The starting design is an 85-residue minibinder, modelled against a LysR family transcriptional regulator from Actinomycetes.

Target: MELRQLRHFAAVCEEQHFTRAAELLGITQSGLSASVRALERDLGTQLLLRTTRRVIPTPTGRLLLTEAQRILAAADGLREMVADHHGVRGTLSLGTEQCMGVVGAAPLLHSYRSRHPEVAISLQQAGTGQLLDQLRAGRLDAALVAGTLLAEEGGTFGT

Starting binder: MSKKKPNPYLIIGDDDFIYIRLTSSGSLILFQGDKLILSKAQIEFIKEVQEFVIKNYKKENGDEKEKIVEEFKKEFKKRLKKYKR

The predicted pose of the binder on its target:
């Protein structure tokens, strides 16, 4: 299994078309198709359903896509780690619920920015479900949410 | 039936997320639980979160709770080691 194969698979899933994904990757469609088939063979399962009009992931393919995105984000993080040799810089990607996280986080963010002025903070507001999806995908570094999330997921703080 | 009081800084999560309570009033910060590589910016932010949580805990609960702070530090460090497997 190669990192390139995961990148090719993720691109096909994002574009839902082999030809369009191949164009974005700068490779042939036949090369891209062969790369994804080699990944499927290595894992012993089909990851894509292929129709005449579109390509979609199988249930296993959807699970793999989530993990592949985490691996690819980690590989991109290696590039940032090399750049970090010159100090603490780069981008910190944060998400917050619109109504709750900002008030509790403002002193935290102020202190962080004061200590690390060369880090760009990207802050987005979204619903809790979208924030969790983006955390799983490695597109957010952290998310600020209301504590009621824990009560809904398992009642850990119930009475 | 009495229940044991939850640790206000208890990391409650599965393999997908680490949950840290920022204040006793309920705001949470979440991190991806299986992140393999952290940049220096991310590491320093995690340290800032740890300091922030400890400071707010002592401000709200006084210094008697040093044992709980040390337990939080140990648990947080254990969870971060999972990133390096």
């Amino acid at each position: 299994m190669e990192l390139r194969q995961l990148r090719h698979f993720a691109a096909v899933c994002e574009e839902q078309h082999f030809t369009r994904a191949a164009e974005l990757l700068g490779i042939t469609q036949s090369g891209l198709s062969a790369s994804v088939r080699a990944l499927e063979r290595d894992l012993g399962t089909q990851l894509l359903l292929r129709t005449t009009r579109r390509v979609i992931p199988t249930p296993t393919g959807r699970l793999l896509l989530t993990e592949a995105q985490r691996i690819l984000a980690a590989a991109d993080g290696l590039r940032e780690m090399v750049a970090d040799h010159h100090g603490v810089r780069g981008t910190l990607s944060l998400g917050t619920e619109q109504c709750m996280g900002v008030v509790g986080a403002a002193p935290l963010l102020h202190s962080y920015r004061s200590r690390h002025p060369e880090v760009a903070i990207s802050l987005q507001q979204a619903g809790t479900g979208q924030l969790l999806d983006q955390l799983r995908a490695g597109r957010l570094d952290a998310a600020l949410v209301a504590g009621t999330l824990l009560a809904e997921e398992g009642g850990t703080f119930g009475t | 039936m009495s229940k044991k009081k939850p640790n206000p800084y208890l990391i409650i999560g599965d393999d997908d997320f680490i949950y840290i309570r920022l204040t006793s009033s309920g705001s949470l910060i979440l991190f991806q639980g299986d992140k393999l590589i952290l940049s220096k910016a991310q590491i320093e932010f995690i340290k800032e979160v740890q300091e922030f949580v400890i400071k707010n805990y002592k401000k709200e609960n006084g210094d008697e709770k040093e044992k709980i702070v040390e337990e939080f530090k140990k648990e947080f460090k254990k969870r971060l080691k999972k990133y390096k497997r």

All structures and outcomes here are computed rather than measured. The binder's third strand forms backbone hydrogen bonds with target A143, V145 and G147, while its first helix covers a hydrophobic patch around target L108. Each round makes swaps in the best binder so far, called the working design.

## Round 1: F17→W and Y19→N

On the binder's second strand, F17 rests against target L132, L135 and R136, and Y19 against L150. The swaps leave an about equally good predicted binder, so neither is kept. W17 loses target L135 and N19 finds no lasting partner, while binder T23 gains target G104. The tyrosine's contact appears dispensable.

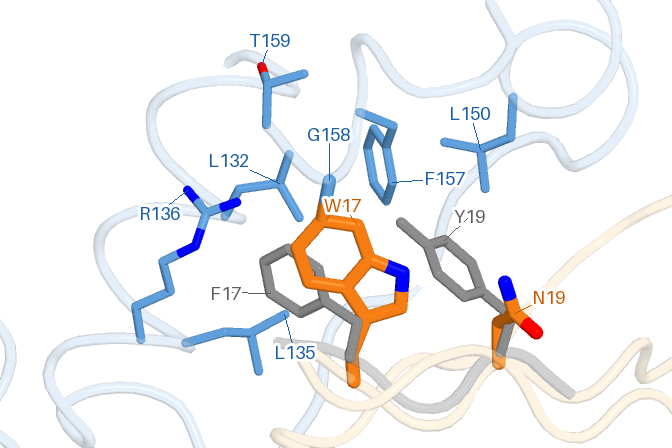
F17→W and Y19→N near target L132, L135, R136 and L150, with old side chains gray, new ones orange and target residues blue. Only one of the repeated predictions is pictured each time, with dashes for its possible hydrogen bonds; only those that persist from model to model count as bonds in the text.

## Round 2: L30→E and D34→E

Third-strand L30 touches target L135 and pairs its backbone with A143; loop residue D34 forms a salt bridge with target R70. The variant is predicted to associate far less readily and is dropped. It has no reliable pose. Placing a charge against leucine is a plausible cause, though neither swap is tested alone.

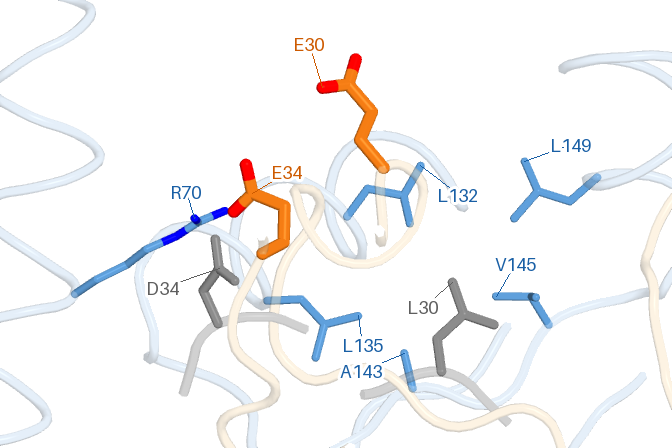
L30→E and D34→E, overlaid on the earlier pose, near target R70, L135 and A143.

## Round 3: T23→S and L28→I

Second-strand T23 has no stable contact, whereas third-strand L28 lies against target V145, G147 and L150. With both swaps in place, the binder roughly matches the working design in prediction, and neither is adopted. I28 preserves those contacts and the backbone bond to target V145, as suits a similar hydrophobic residue, although binder L30 slips off target L135.

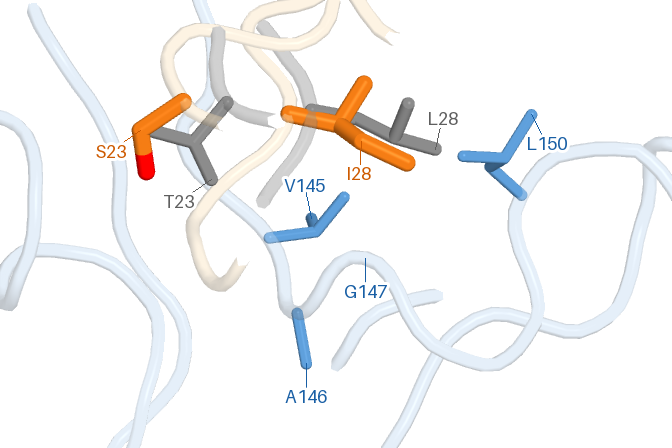
T23→S and L28→I beside target V145, G147 and L150.

## Round 4: I12→V and F45→H

First-strand I12 has no consistent partner, but helix residue F45 nestles among target L92, L94, L108, L109 and Y112. The prediction: a far poorer binder, which is discarded. No dependable pose emerges. Polar histidine probably suits this leucine-rich pocket badly, though V12 may contribute.

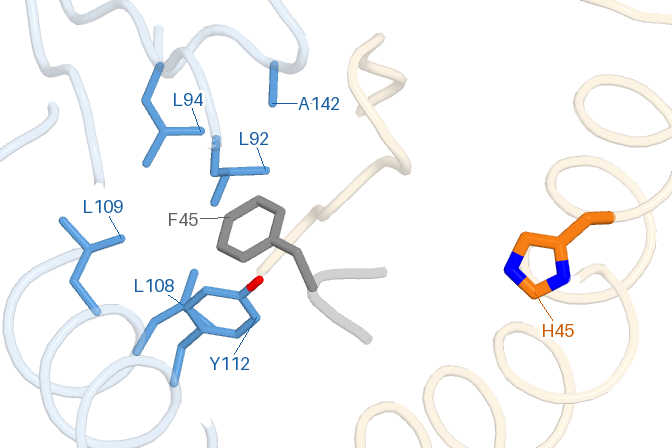
F45→H, overlaid on the earlier pose, among target L92, L94, L108, L109 and Y112.

## Round 5: F17→L and Q32→F

Binder F17 touches target L132, L135 and R136, and loop residue Q32 hydrogen-bonds to that arginine's backbone. The swaps leave predicted binding about the same and are not retained. L17 keeps all of those partners, while F32 only grazes the target. In a shifted pose, binder L28 loses target V145, but binder D15 gains a salt bridge to target R136, perhaps compensating.

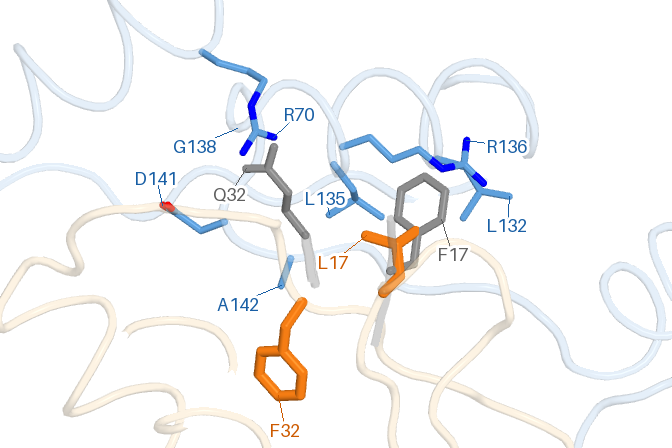
F17→L and Q32→F near target L132, L135, R136 and D141.

## Round 6: R21→H and F31→D

Second-strand R21 makes no lasting contact; third-strand F31 leans on target A142. This variant is expected to associate much less readily and is set aside. Its placement is uncertain, but aspartate may be costly on the pairing strand, since it adds charge and is a poor strand former.

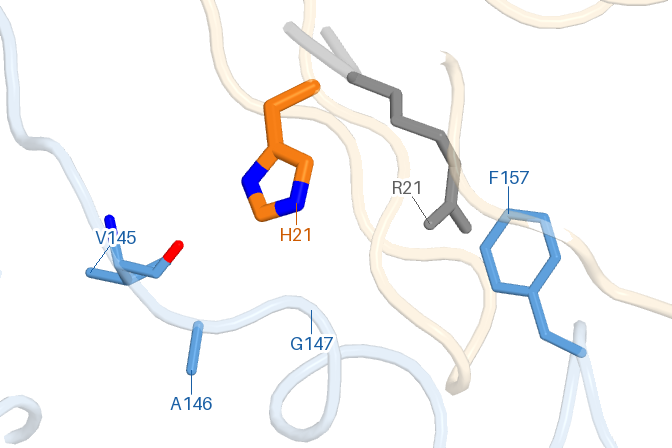
R21→H, overlaid on the earlier pose, near target V145, G147 and F157.

## Round 7: D34→N and E48→K

Binder D34 and E48 form salt bridges with target R70 and R115, respectively. With both swaps made, the binder's computed performance is about level with the working design, which stays. Both bridges vanish, yet N34 still touches target R70, and K48, on the helix, retains target L108, Y112 and a hydrogen bond to S111. Neither bridge seems essential.

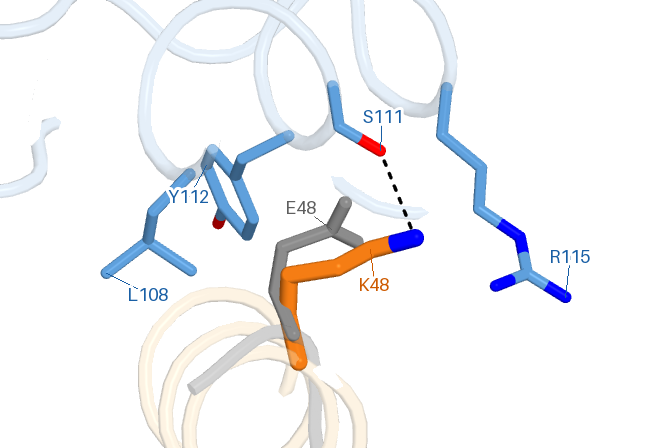
E48→K beside target L108, S111, Y112 and R115.

## Round 8: Y19→V and I37→P

Binder Y19 touches target L150, and I37, in the loop before the helix, touches target L78. The predicted result: roughly on par, so the working design stands. V19 has no stable partner, P37 meets target A74 instead, and binder Q32 and D34 lose their polar links. These contacts appear forgiving.

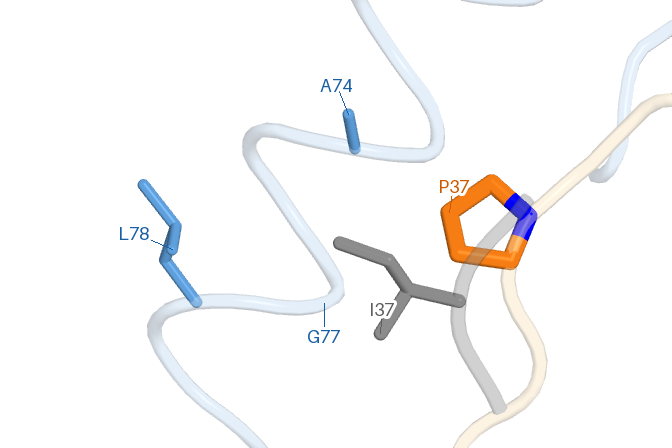
I37→P near target A74, G77 and L78.

## Round 9: S27→D and F45→M

Third-strand S27 brushes target M100 and V145, while binder F45 fills the leucine-rich pocket. The swaps leave a far weaker predicted binder and are rejected. There is no trustworthy pose to inspect. Flexible methionine may replace the ring poorly, aspartate may disturb strand pairing, or both.

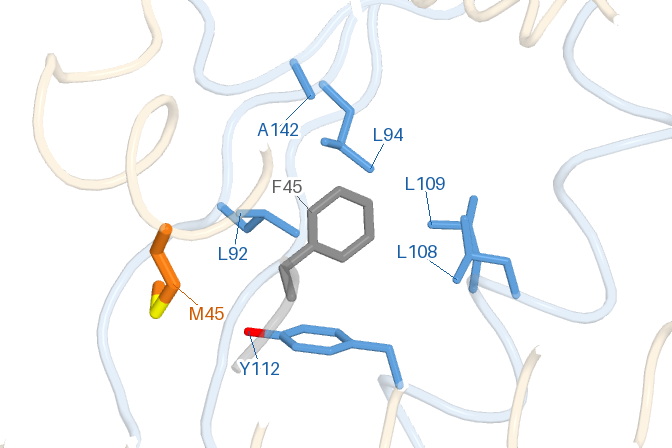
F45→M, overlaid on the earlier pose, among target L92, L94, L108 and Y112.

## Round 10: I29→S and D34→E

Third-strand I29 sits against target A142 and L144, and binder D34 pairs with target R70. The variant is modelled as associating far less readily and goes no further. Neither new residue holds a contact, and the pose moves, pulling binder L28 off target V145 and G147. Losing isoleucine's hydrophobic bulk probably loosens the strand, though E34 cannot be cleared of blame.

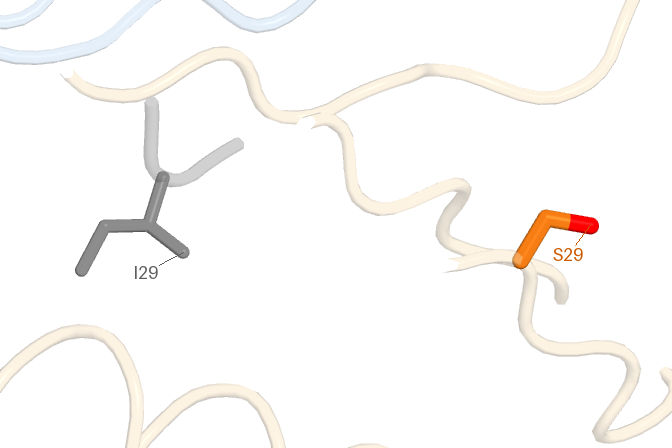
I29→S, with the old binder overlaid on the new pose and no target residue near enough to draw.

## Round 11: F45→Y and F52→A

Binder F45 occupies the pocket, and F52, farther along the helix, covers target P107 and L108. With these swaps, the binder is predicted to fall far short of the working design, which remains. No convincing pose is found. Tyrosine may bury an unpartnered hydroxyl, and alanine removes a broad hydrophobic surface; either could be responsible.

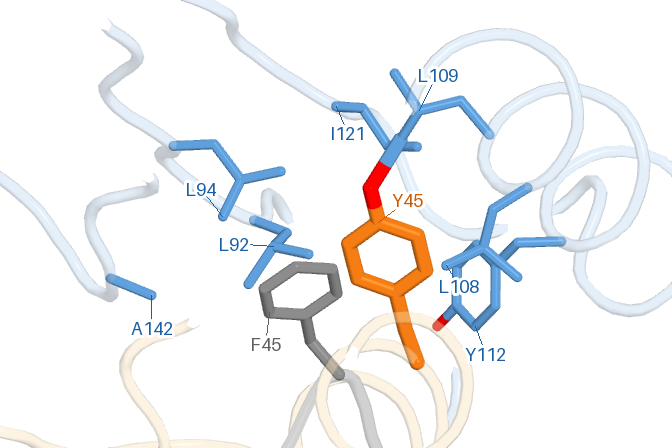
F45→Y among target L92, L94, L109, Y112 and I121.

## Round 12: L30→I and I37→Y

Strand residue L30 touches target L135, and loop residue I37 touches target L78. The prediction: a better binder, which becomes the working design. I30 keeps target L135 and the A143 backbone bond while adding L132 and V145. Y37 reaches target M81 as well as L78. Broader packing at either site could explain the gain, as could isoleucine's preference for strands.

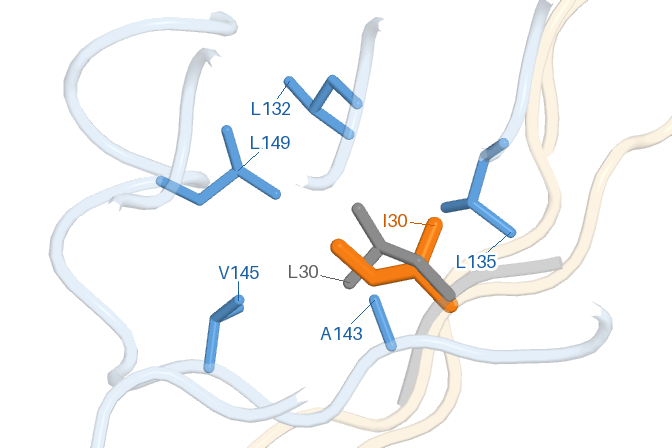
L30→I beside target L132, L135, A143 and V145.

## Round 13: I12→T and I30→M

Binder I12 still lacks a steady partner, while I30 contacts target L132, L135, A143 and V145. The swaps leave a stronger predicted binder, and both are carried forward alongside Y37.

T12 now touches target L149, and M30 moves to target A142 as the third strand slides by one residue. Binder I29 inherits I30's contacts, and binder S27 replaces L28 in pairing with target V145. Binder R21 gains target L149, while binder T23 and S25 hydrogen-bond to the backbones of target V103 and G147, respectively. The benefit may come from this new alignment more than from either side chain.

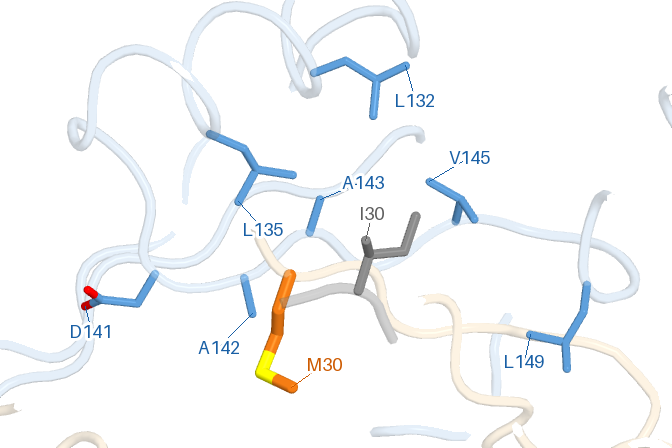
I30→M near target L135, A142, A143 and V145.

## Round 14: R21→K and L22→G

On the second strand, R21 now rests on target L149 and L22 on target L108. The variant is expected to associate far less readily and is not kept. K21 only skims target L150 and A151, G22 holds no contact, and the pose shifts, breaking the hydrogen bonds from binder T23, S25 and S27 to target V103, G147 and V145. Glycine plausibly removes packing and makes the strand too flexible, though lysine may also matter.

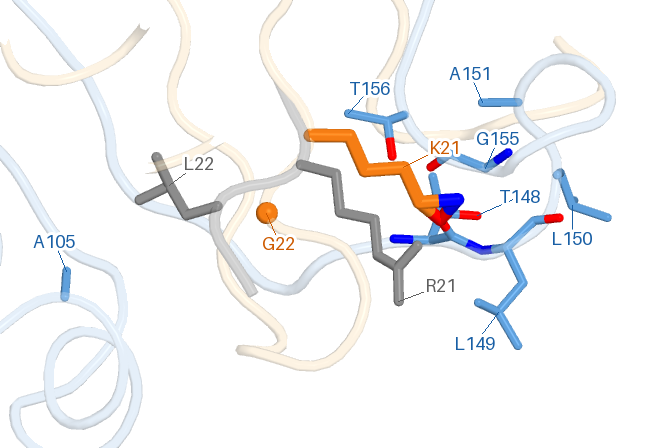
R21→K and L22→G near target A105, L149, L150 and A151.

## Round 15: S39→H and E48→L

Loop residue S39 touches target E80; helix residue E48 hydrogen-bonds to target S111 and bridges to R115. With the swaps in place, the binder greatly underperforms the working design in prediction, so both are dropped. H39 adds a hydrogen bond to target D141, while L48 keeps its packing but loses both polar links. The pose shifts, costing binder R21 and T23 their contacts. Since K48 was tolerated earlier without the bridge, the lost S111 bond or the bulkier H39 is the likelier cause.

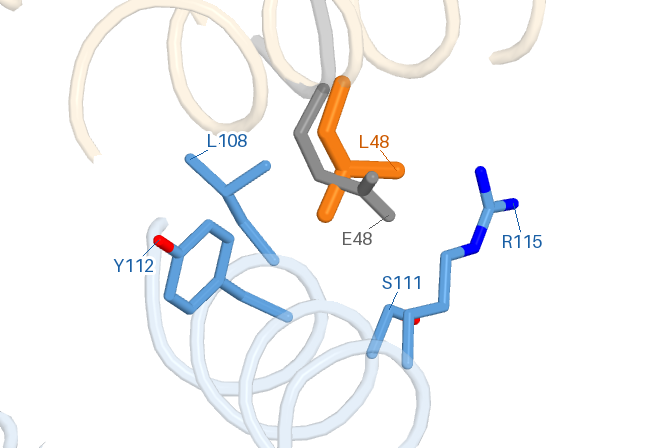
E48→L beside target L108, S111, Y112 and R115.

## The final design

The best design comes from round 13. It carries I12→T, L30→M and I37→Y and is predicted to bind far better than the start.

Final binder: MSKKKPNPYLITGDDDFIYIRLTSSGSLIMFQGDKLYLSKAQIEFIKEVQEFVIKNYKKENGDEKEKIVEEFKKEFKKRLKKYKR

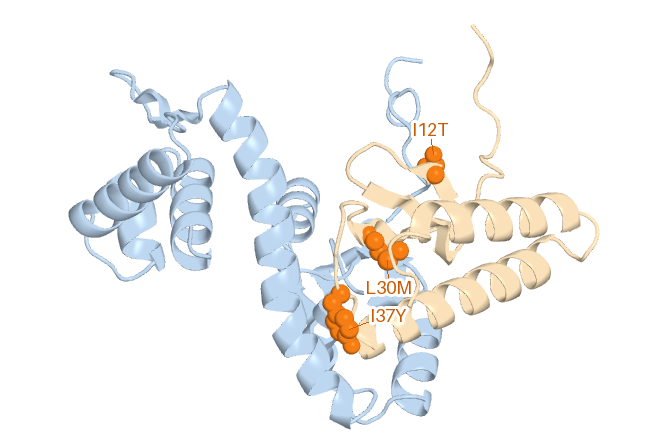
The final complex, with the target pale blue, the binder pale orange and side chains changed from the start as orange spheres.

The predictions favor a binder strand paired with target A143 to G147 and supported by hydrophobic side chains at binder positions 28 to 31, covering target L132, L135, A142 and L144. They also favor a helix that puts F45 into the target's leucine-rich pocket and F52 over target P107 and L108, with binder L22 nearby. Binder position 48 seems to suit a long side chain able to hydrogen-bond to target S111, and tyrosine at 37 fits beside target M81 and D84.

Binder positions 17 and 19 look tolerant, and the salt bridges from 34 and 48 appear optional. Because swaps came in pairs, individual blame remains an inference, but the predictions argue against acidic residues on the pairing strand, shrinking the hydrophobic residues at 22, 29 or 52, and replacing F45, even with a close relative.